Q: What is the target, and where is its site?

A: It is a DUF4625 domain-containing protein from a Sphingobacteriales bacterium, possibly just one domain of it. The site spans several strands and their neighbouring loops. Structures and outcomes here are computational: a predicted interface decides each verdict, and nothing is measured.

Q: The target sequence is: MKPYSIAIILIAAITMAGCQKKDETPVQPNKVAFNITSPQQGQAFKKGDSILVKADISYVSQLHGYSVKITDEQTGAVVYNNEDHAHGDQFSINEYWVDTLDNNNKTLKLEIVAVIDHDGNTSEKELEIKHQP

The starting antibody Fv is: VH: DVQLQESGPSLVKPSQTLSLTCSVTGDSIKNHFWSWIRKFPGNRLEYMGYVLLFDIAKYNPSLKSRISITRDTSKNQYYLDLNSVTTEDTATYYCANRDGIYWGQGTLVTVSA VL: DIVLTQSPATLSVTPGNSVSLSCRASQSVGTKLHWYQQKSHESPRLLIKAASSRFSGIPSRFSGSGSGTDFTLSINSVETEDFGMYFCQQSETKIATFGGGTKLEIK

Folding the sequences together gives this model.
Amino acid sequence: MKPYSIAIILIAAITMAGCQKKDETPVQPNKVAFNITSPQQGQAFKKGDSILVKADISYVSQLHGYSVKITDEQTGAVVYNNEDHAHGDQFSINEYWVDTLDNNNKTLKLEIVAVIDHDGNTSEKELEIKHQP
Amino acid sequence: DVQLQESGPSLVKPSQTLSLTCSVTGDSIKNHFWSWIRKFPGNRLEYMGYVLLFDIAKYNPSLKSRISITRDTSKNQYYLDLNSVTTEDTATYYCANRDGIYWGQGTLVTVSA
Amino acid sequence: DIVLTQSPATLSVTPGNSVSLSCRASQSVGTKLHWYQQKSHESPRLLIKAASSRFSGIPSRFSGSGSGTDFTLSINSVETEDFGMYFCQQSETKIATFGGGTKLEIK
């Protein structure tokens, strides 16, 4: 329950310690690579399907965490949300949501957010998936 | 189903800190990213900033030295603190989710001596 | 730093007629342009998401079009409850910006 708080505190302490100069290079959100192998853009699912989210995330420097969120685009309802810490300059996401939605057509948005520092800098990737009867 | 309600003072003196609370019902605050938006007299809207995962916040550069947006997941609330206010900070303040789907009713805050 | 310019500033219309409201961005926002309605003493209400996607519960007389820098909100057969302010907002940048608004009023 506390891993996020500990990681955030440690990173903040590191960036505030000693004779820290202004950062040598700016953060580069466009250098985050999202290799999403599942789901595919526009992929359709139905009630009872497992929606597998598989992605490889990489950056030119340290990554700190991520979130995966699935939202109903028409209503804004969040049907899946997960966040966790990440380590190193690359990591993999491998998680799933079992589709519990009704038998009406829906457009869903998958959003993956990668955290590249503790100063509010992130990179985000979206794709559309469908829920169909 | 998701409802937002702003609360806080309606009058603040110059140089003080403006502090507002947004109370969220109908969903967990962890499921969204949450923003503060204000409307000045004359209908100009300004996006002030938002808080996201791991309590990380992103702020409008025009406010960066004066603004703080934080959340308390145990109370299902998030907050605005705006330091060193002037009469130019007089506005109606709205809480909203980052996608702009859920909005509070807004609270008018007047900055006056 | 993306400036959104809305025109006209005020649009007077007789109910039953159709109108178009313009939003022009100082640089491309792709389709990350959204439309809100705000009536007197109310909160903004999302009408159109991502340039052209009507949000749930929004009447079909509202439609949006455009991409890049030029965007249009169309209201076919304006009704009396449609009078109020209309704002565009871009989400291409992490900190969004809003247009200055168009006031839709009865002629």

How do they meet?

A: Numbering is sequential along each chain; H: and L: mark the antibody's heavy and light chains, and target residues have no prefix. H:Leu53 and H:Phe54 of CDR-H2 lie on the strands around Ser67 and Glu83, while H:Arg98 forms salt bridges with Glu111 and Glu124. The light chain reaches Gln74 and Thr122. This is the first working design.

Q: What does H:L53R+H:Y102M+L:S56K do?

A: Predicted binding is much weaker, and the mutant has no reliable placement. H:Leu53 normally nestles against Tyr66, Ser67, Glu83 and Val115, where a long, charged arginine may fit badly. H:Tyr102 only grazes the target, and L:Ser56 shares a backbone hydrogen bond with Gln74. No single replacement can be blamed.

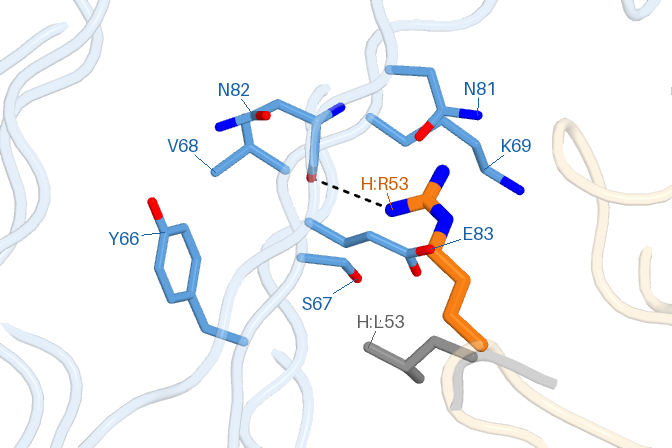
H:L53R near Tyr66, Ser67 and Glu83, with the old side chain gray, the new one orange and target residues blue. These views use one predicted model apiece and draw its polar contacts as dashes; the text goes by what most predictions agree on, which may be fewer bonds.

Q: And H:K30T+L:K94R?

A: Computed binding goes down. Threonine keeps the CDR-H1 backbone hydrogen bond to Asn81. In CDR-L3, however, arginine loses the lysine's hydrogen bond to the Thr122 backbone, and H:Lys58 loses its bond to Asn121. Those losses may outweigh some added heavy-chain packing.

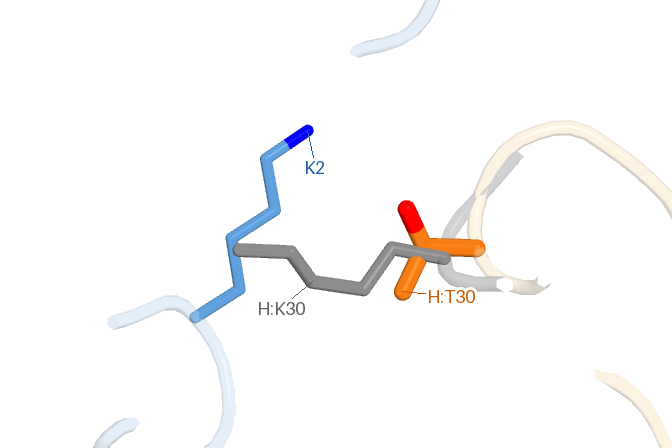
H:K30T, shown with the target's Lys2.

Q: What about H:F33L+H:L52M+H:Y102W?

A: Computed binding falls sharply, leaving no trustworthy pose. The mutant gives up the H:Phe33 ring that rests on Val113 and changes two residues that scarcely reach the target. Lost packing or crowding could be responsible.

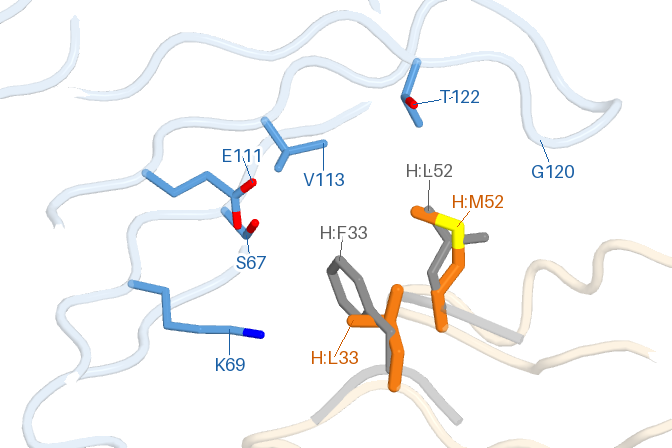
H:F33L and H:L52M among Lys69, Val113 and Thr122.

Q: How does H:L53Y+H:F54W fare?

A: Predicted binding is far weaker, with no dependable arrangement of the complex. Both original residues already sit against the strands, H:Phe54 on Gly65, Glu83, Asp84 and His85. Enlarging both probably exceeds the room available.

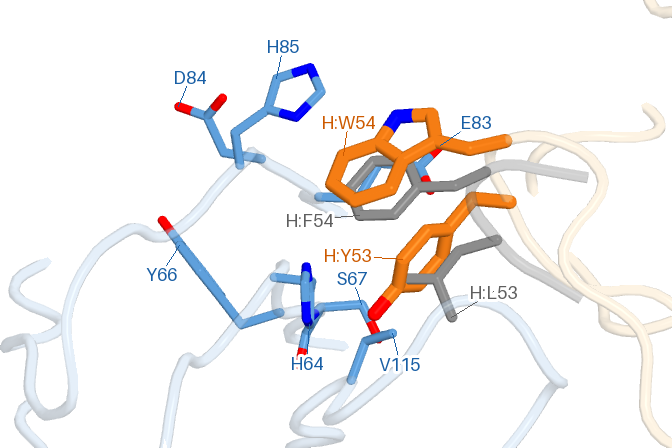
H:L53Y and H:F54W beside Tyr66, Glu83 and His85.

Q: What happens with H:I56L+H:Y102K?

A: Computed binding goes up, and this becomes the working design. In CDR-H2, H:Ile56 touches His118 and Gly120, whereas leucine rests on His118 alone. In CDR-H3, lysine trades the tyrosine's faint touch on Thr75, Gly76 and Ala77 for no steady contact. The contacts do not explain the gain.

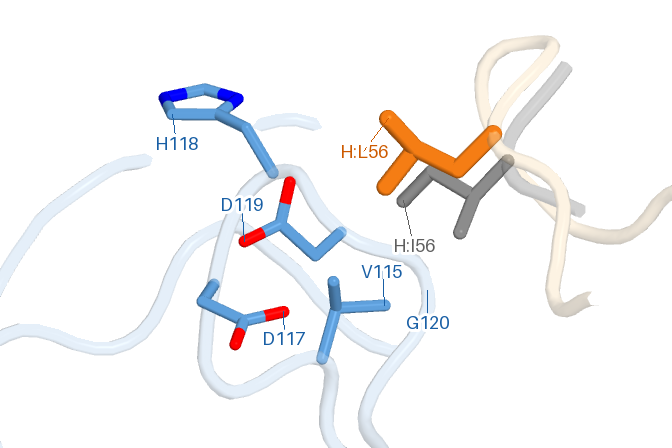
H:I56L beside His118 and Gly120.

Q: And H:L52Y+L:K94R?

A: Predicted binding is much weaker, and the pose becomes uncertain. H:Leu52 only brushes Gly120 and Thr122, so tyrosine might crowd that spot. L:Lys94 bonds to the Thr122 backbone and leans on Glu124. Arginine there has now appeared in two weaker mutants, though never alone.

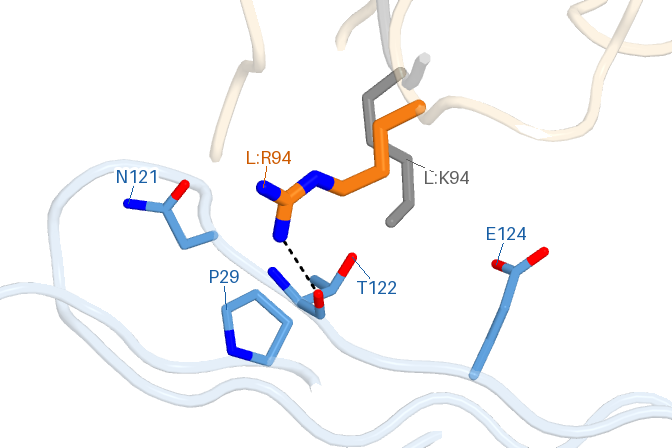
L:K94R near Asn121, Thr122 and Glu124.

Q: What does H:N31Y+H:L52S give?

A: Computed binding drops steeply, with no reliable pose. H:Asn31 lies against Val78 and hydrogen-bonds to Asn81, a bond that bulky tyrosine may not reproduce. Serine also removes hydrophobic bulk from CDR-H2, so either replacement could matter.

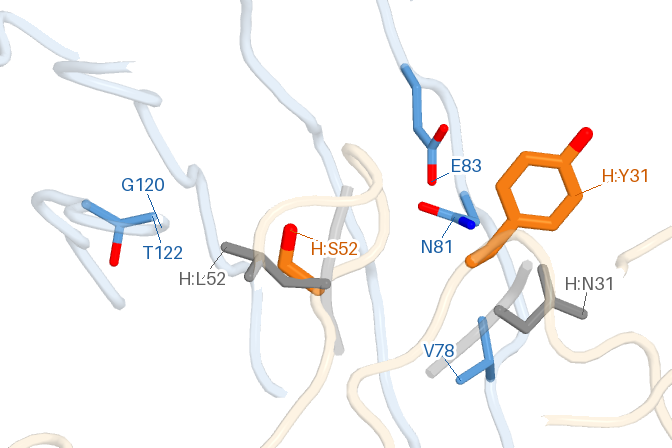
H:N31Y and H:L52S near Val78, Asn81 and Thr122, with the mutant laid onto the earlier design's pose.

Q: What about H:L56I alone?

A: Predicted binding is far weaker. Isoleucine still touches His118, but H:Leu53 loses Ser67 and H:Phe54 loses Val115, and a new salt bridge from L:Lys94 to Glu124 does not compensate. Isoleucine branches closer to the backbone, which may unsettle its neighbours. Since H:Lys102 stays in place, this points to leucine as the source of the earlier gain.

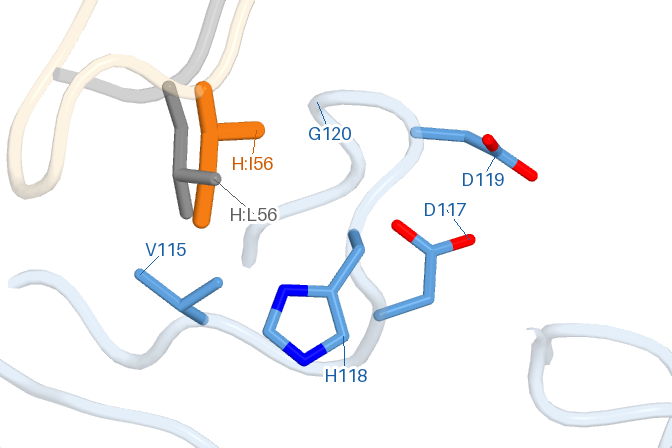
H:L56I next to Val115, His118 and Gly120.

Q: And H:L56H?

A: Computed binding goes down a long way, and no convincing pose remains. A flat, polar ring apparently cannot substitute for leucine's aliphatic contact with His118.

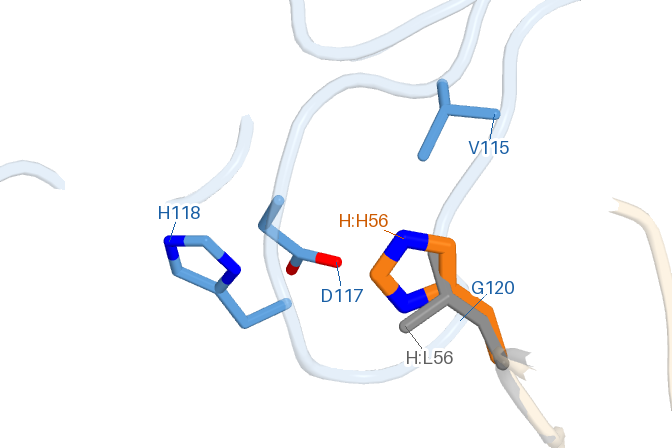
H:L56H near Asp117, His118 and Gly120.

Q: How does L:K94Q fare?

A: Predicted binding is stronger, and the mutant becomes the working design. Glutamine keeps the lysine's bond to the Thr122 backbone and adds hydrogen bonds to the Gly120 backbone and to Thr122 itself, lying against Asn121 instead of Glu124. Its amide both donates and accepts hydrogen bonds, which likely suits this stretch better than a positive charge. Elsewhere, H:Lys58 settles on Gly120 and H:Asp99 gains a salt bridge with Lys109.

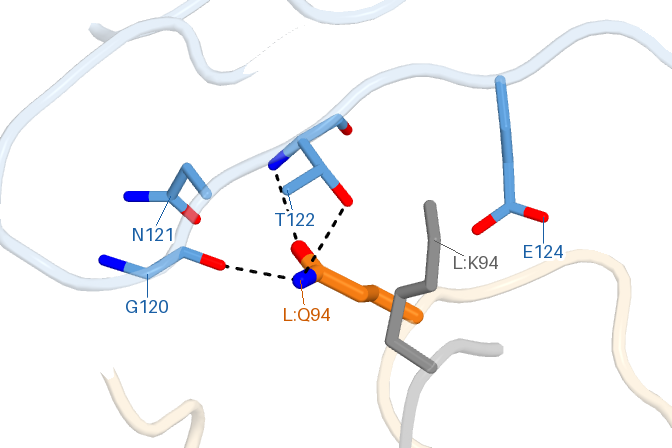
L:K94Q alongside Gly120, Asn121 and Thr122.

Q: What does H:L56I do in this background?

A: Computed binding again falls sharply. Where leucine rests on His118, isoleucine merely skims that loop, and H:Phe54 once more loses Val115. The preference for leucine holds in both backgrounds.

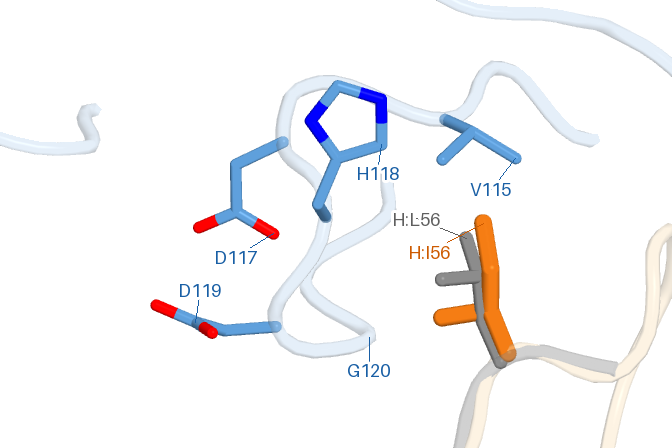
H:L56I beside Val115 and the loop from Asp117 to Gly120.

Q: What about H:H32Q+H:G100L+H:K102Y?

A: Computed binding goes up, making this the working design. In CDR-H1, glutamine sits against Val78, which histidine only grazes. The restored H:Tyr102, unlike lysine, hydrogen-bonds to the backbone of Thr75, Gly76 and Ala77. H:Leu100, like the glycine, makes no steady contact, though it might shape CDR-H3. H:Phe33 gains Lys69, while H:Phe54 loses Glu83 and Val115. The three replacements share the credit, as none is isolated.

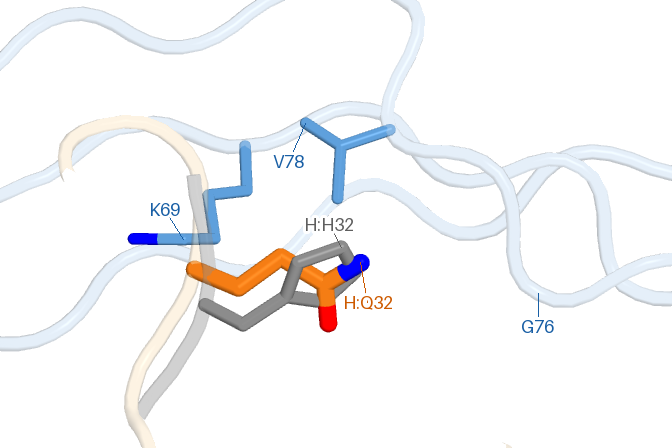
H:H32Q near Lys69, Gly76 and Val78.

Q: And H:F33L alone?

A: Predicted binding is weaker. The phenylalanine ring lies against Lys69, which leucine hardly reaches, and H:Leu53 loses Ser67 as H:Leu52 gains Gly120. A broad ring probably covers the lysine's hydrocarbon stem better.

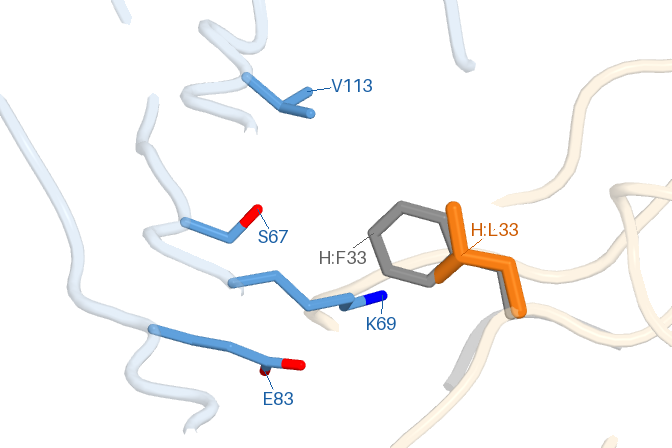
H:F33L among Ser67, Lys69 and Val113.

Q: What does L:S56T do?

A: Computed binding is essentially unchanged, so serine stays. In CDR-L2, threonine exchanges serine's packing against Gln74 for a hydrogen bond to its backbone, apparently an even trade.

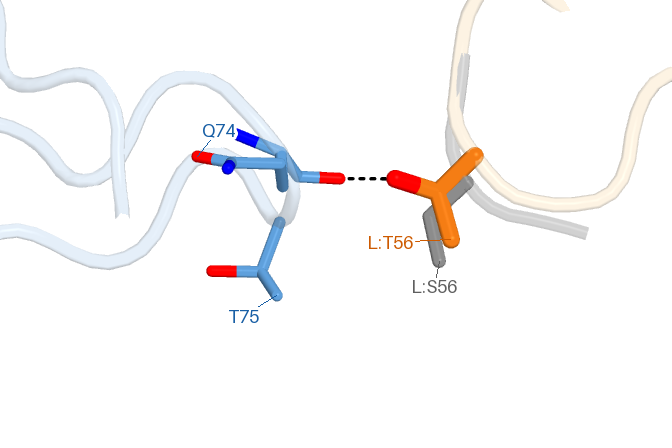
L:S56T beside Gln74 and Thr75.

Q: Which design is best overall?

A: The one carrying H:H32Q+H:I56L+H:G100L+L:K94Q, with H:Tyr102 as at the start. Its predicted binding is far stronger than the starting design's, and its interface is modelled with confidence.

Its sequence is: VH: DVQLQESGPSLVKPSQTLSLTCSVTGDSIKNQFWSWIRKFPGNRLEYMGYVLLFDLAKYNPSLKSRISITRDTSKNQYYLDLNSVTTEDTATYYCANRDLIYWGQGTLVTVSA VL: DIVLTQSPATLSVTPGNSVSLSCRASQSVGTKLHWYQQKSHESPRLLIKAASSRFSGIPSRFSGSGSGTDFTLSINSVETEDFGMYFCQQSETQIATFGGGTKLEIK

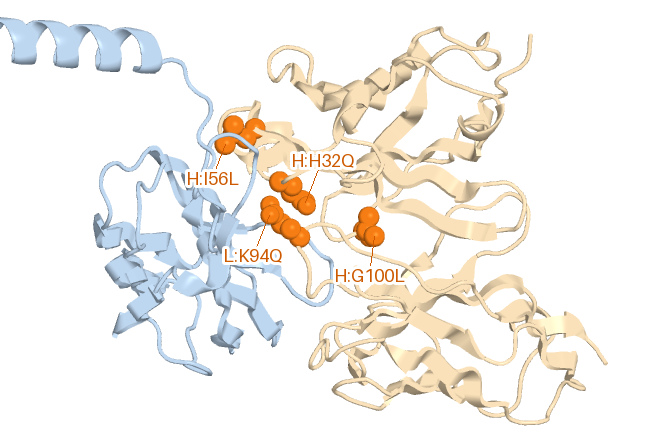
The final complex, with the target pale blue, the binder pale orange and side chains that differ from the start as orange spheres.

Q: What does this target want from a binder?

A: The clearest preferences in the predictions are leucine at H:56 against His118, an aromatic ring at H:33 over Lys69, and a neutral amide at L:94 bonding to Gly120 and Thr122. They also favor keeping H:Leu53 and H:Phe54 on the strands and, on evidence from a combined mutant, H:Gln32 on Val78 and H:Tyr102 along the Thr75 to Ala77 backbone. The salt bridges of H:Arg98 and H:Asp99 support the modelled interface but are untested, and L:56 accepts serine or threonine.

The predictions disfavor isoleucine or histidine at H:56 and leucine at H:33. Larger side chains at H:53 and H:54, replacements at H:52, tyrosine at H:31 and arginine at L:94 also look risky, although each appears only alongside other changes.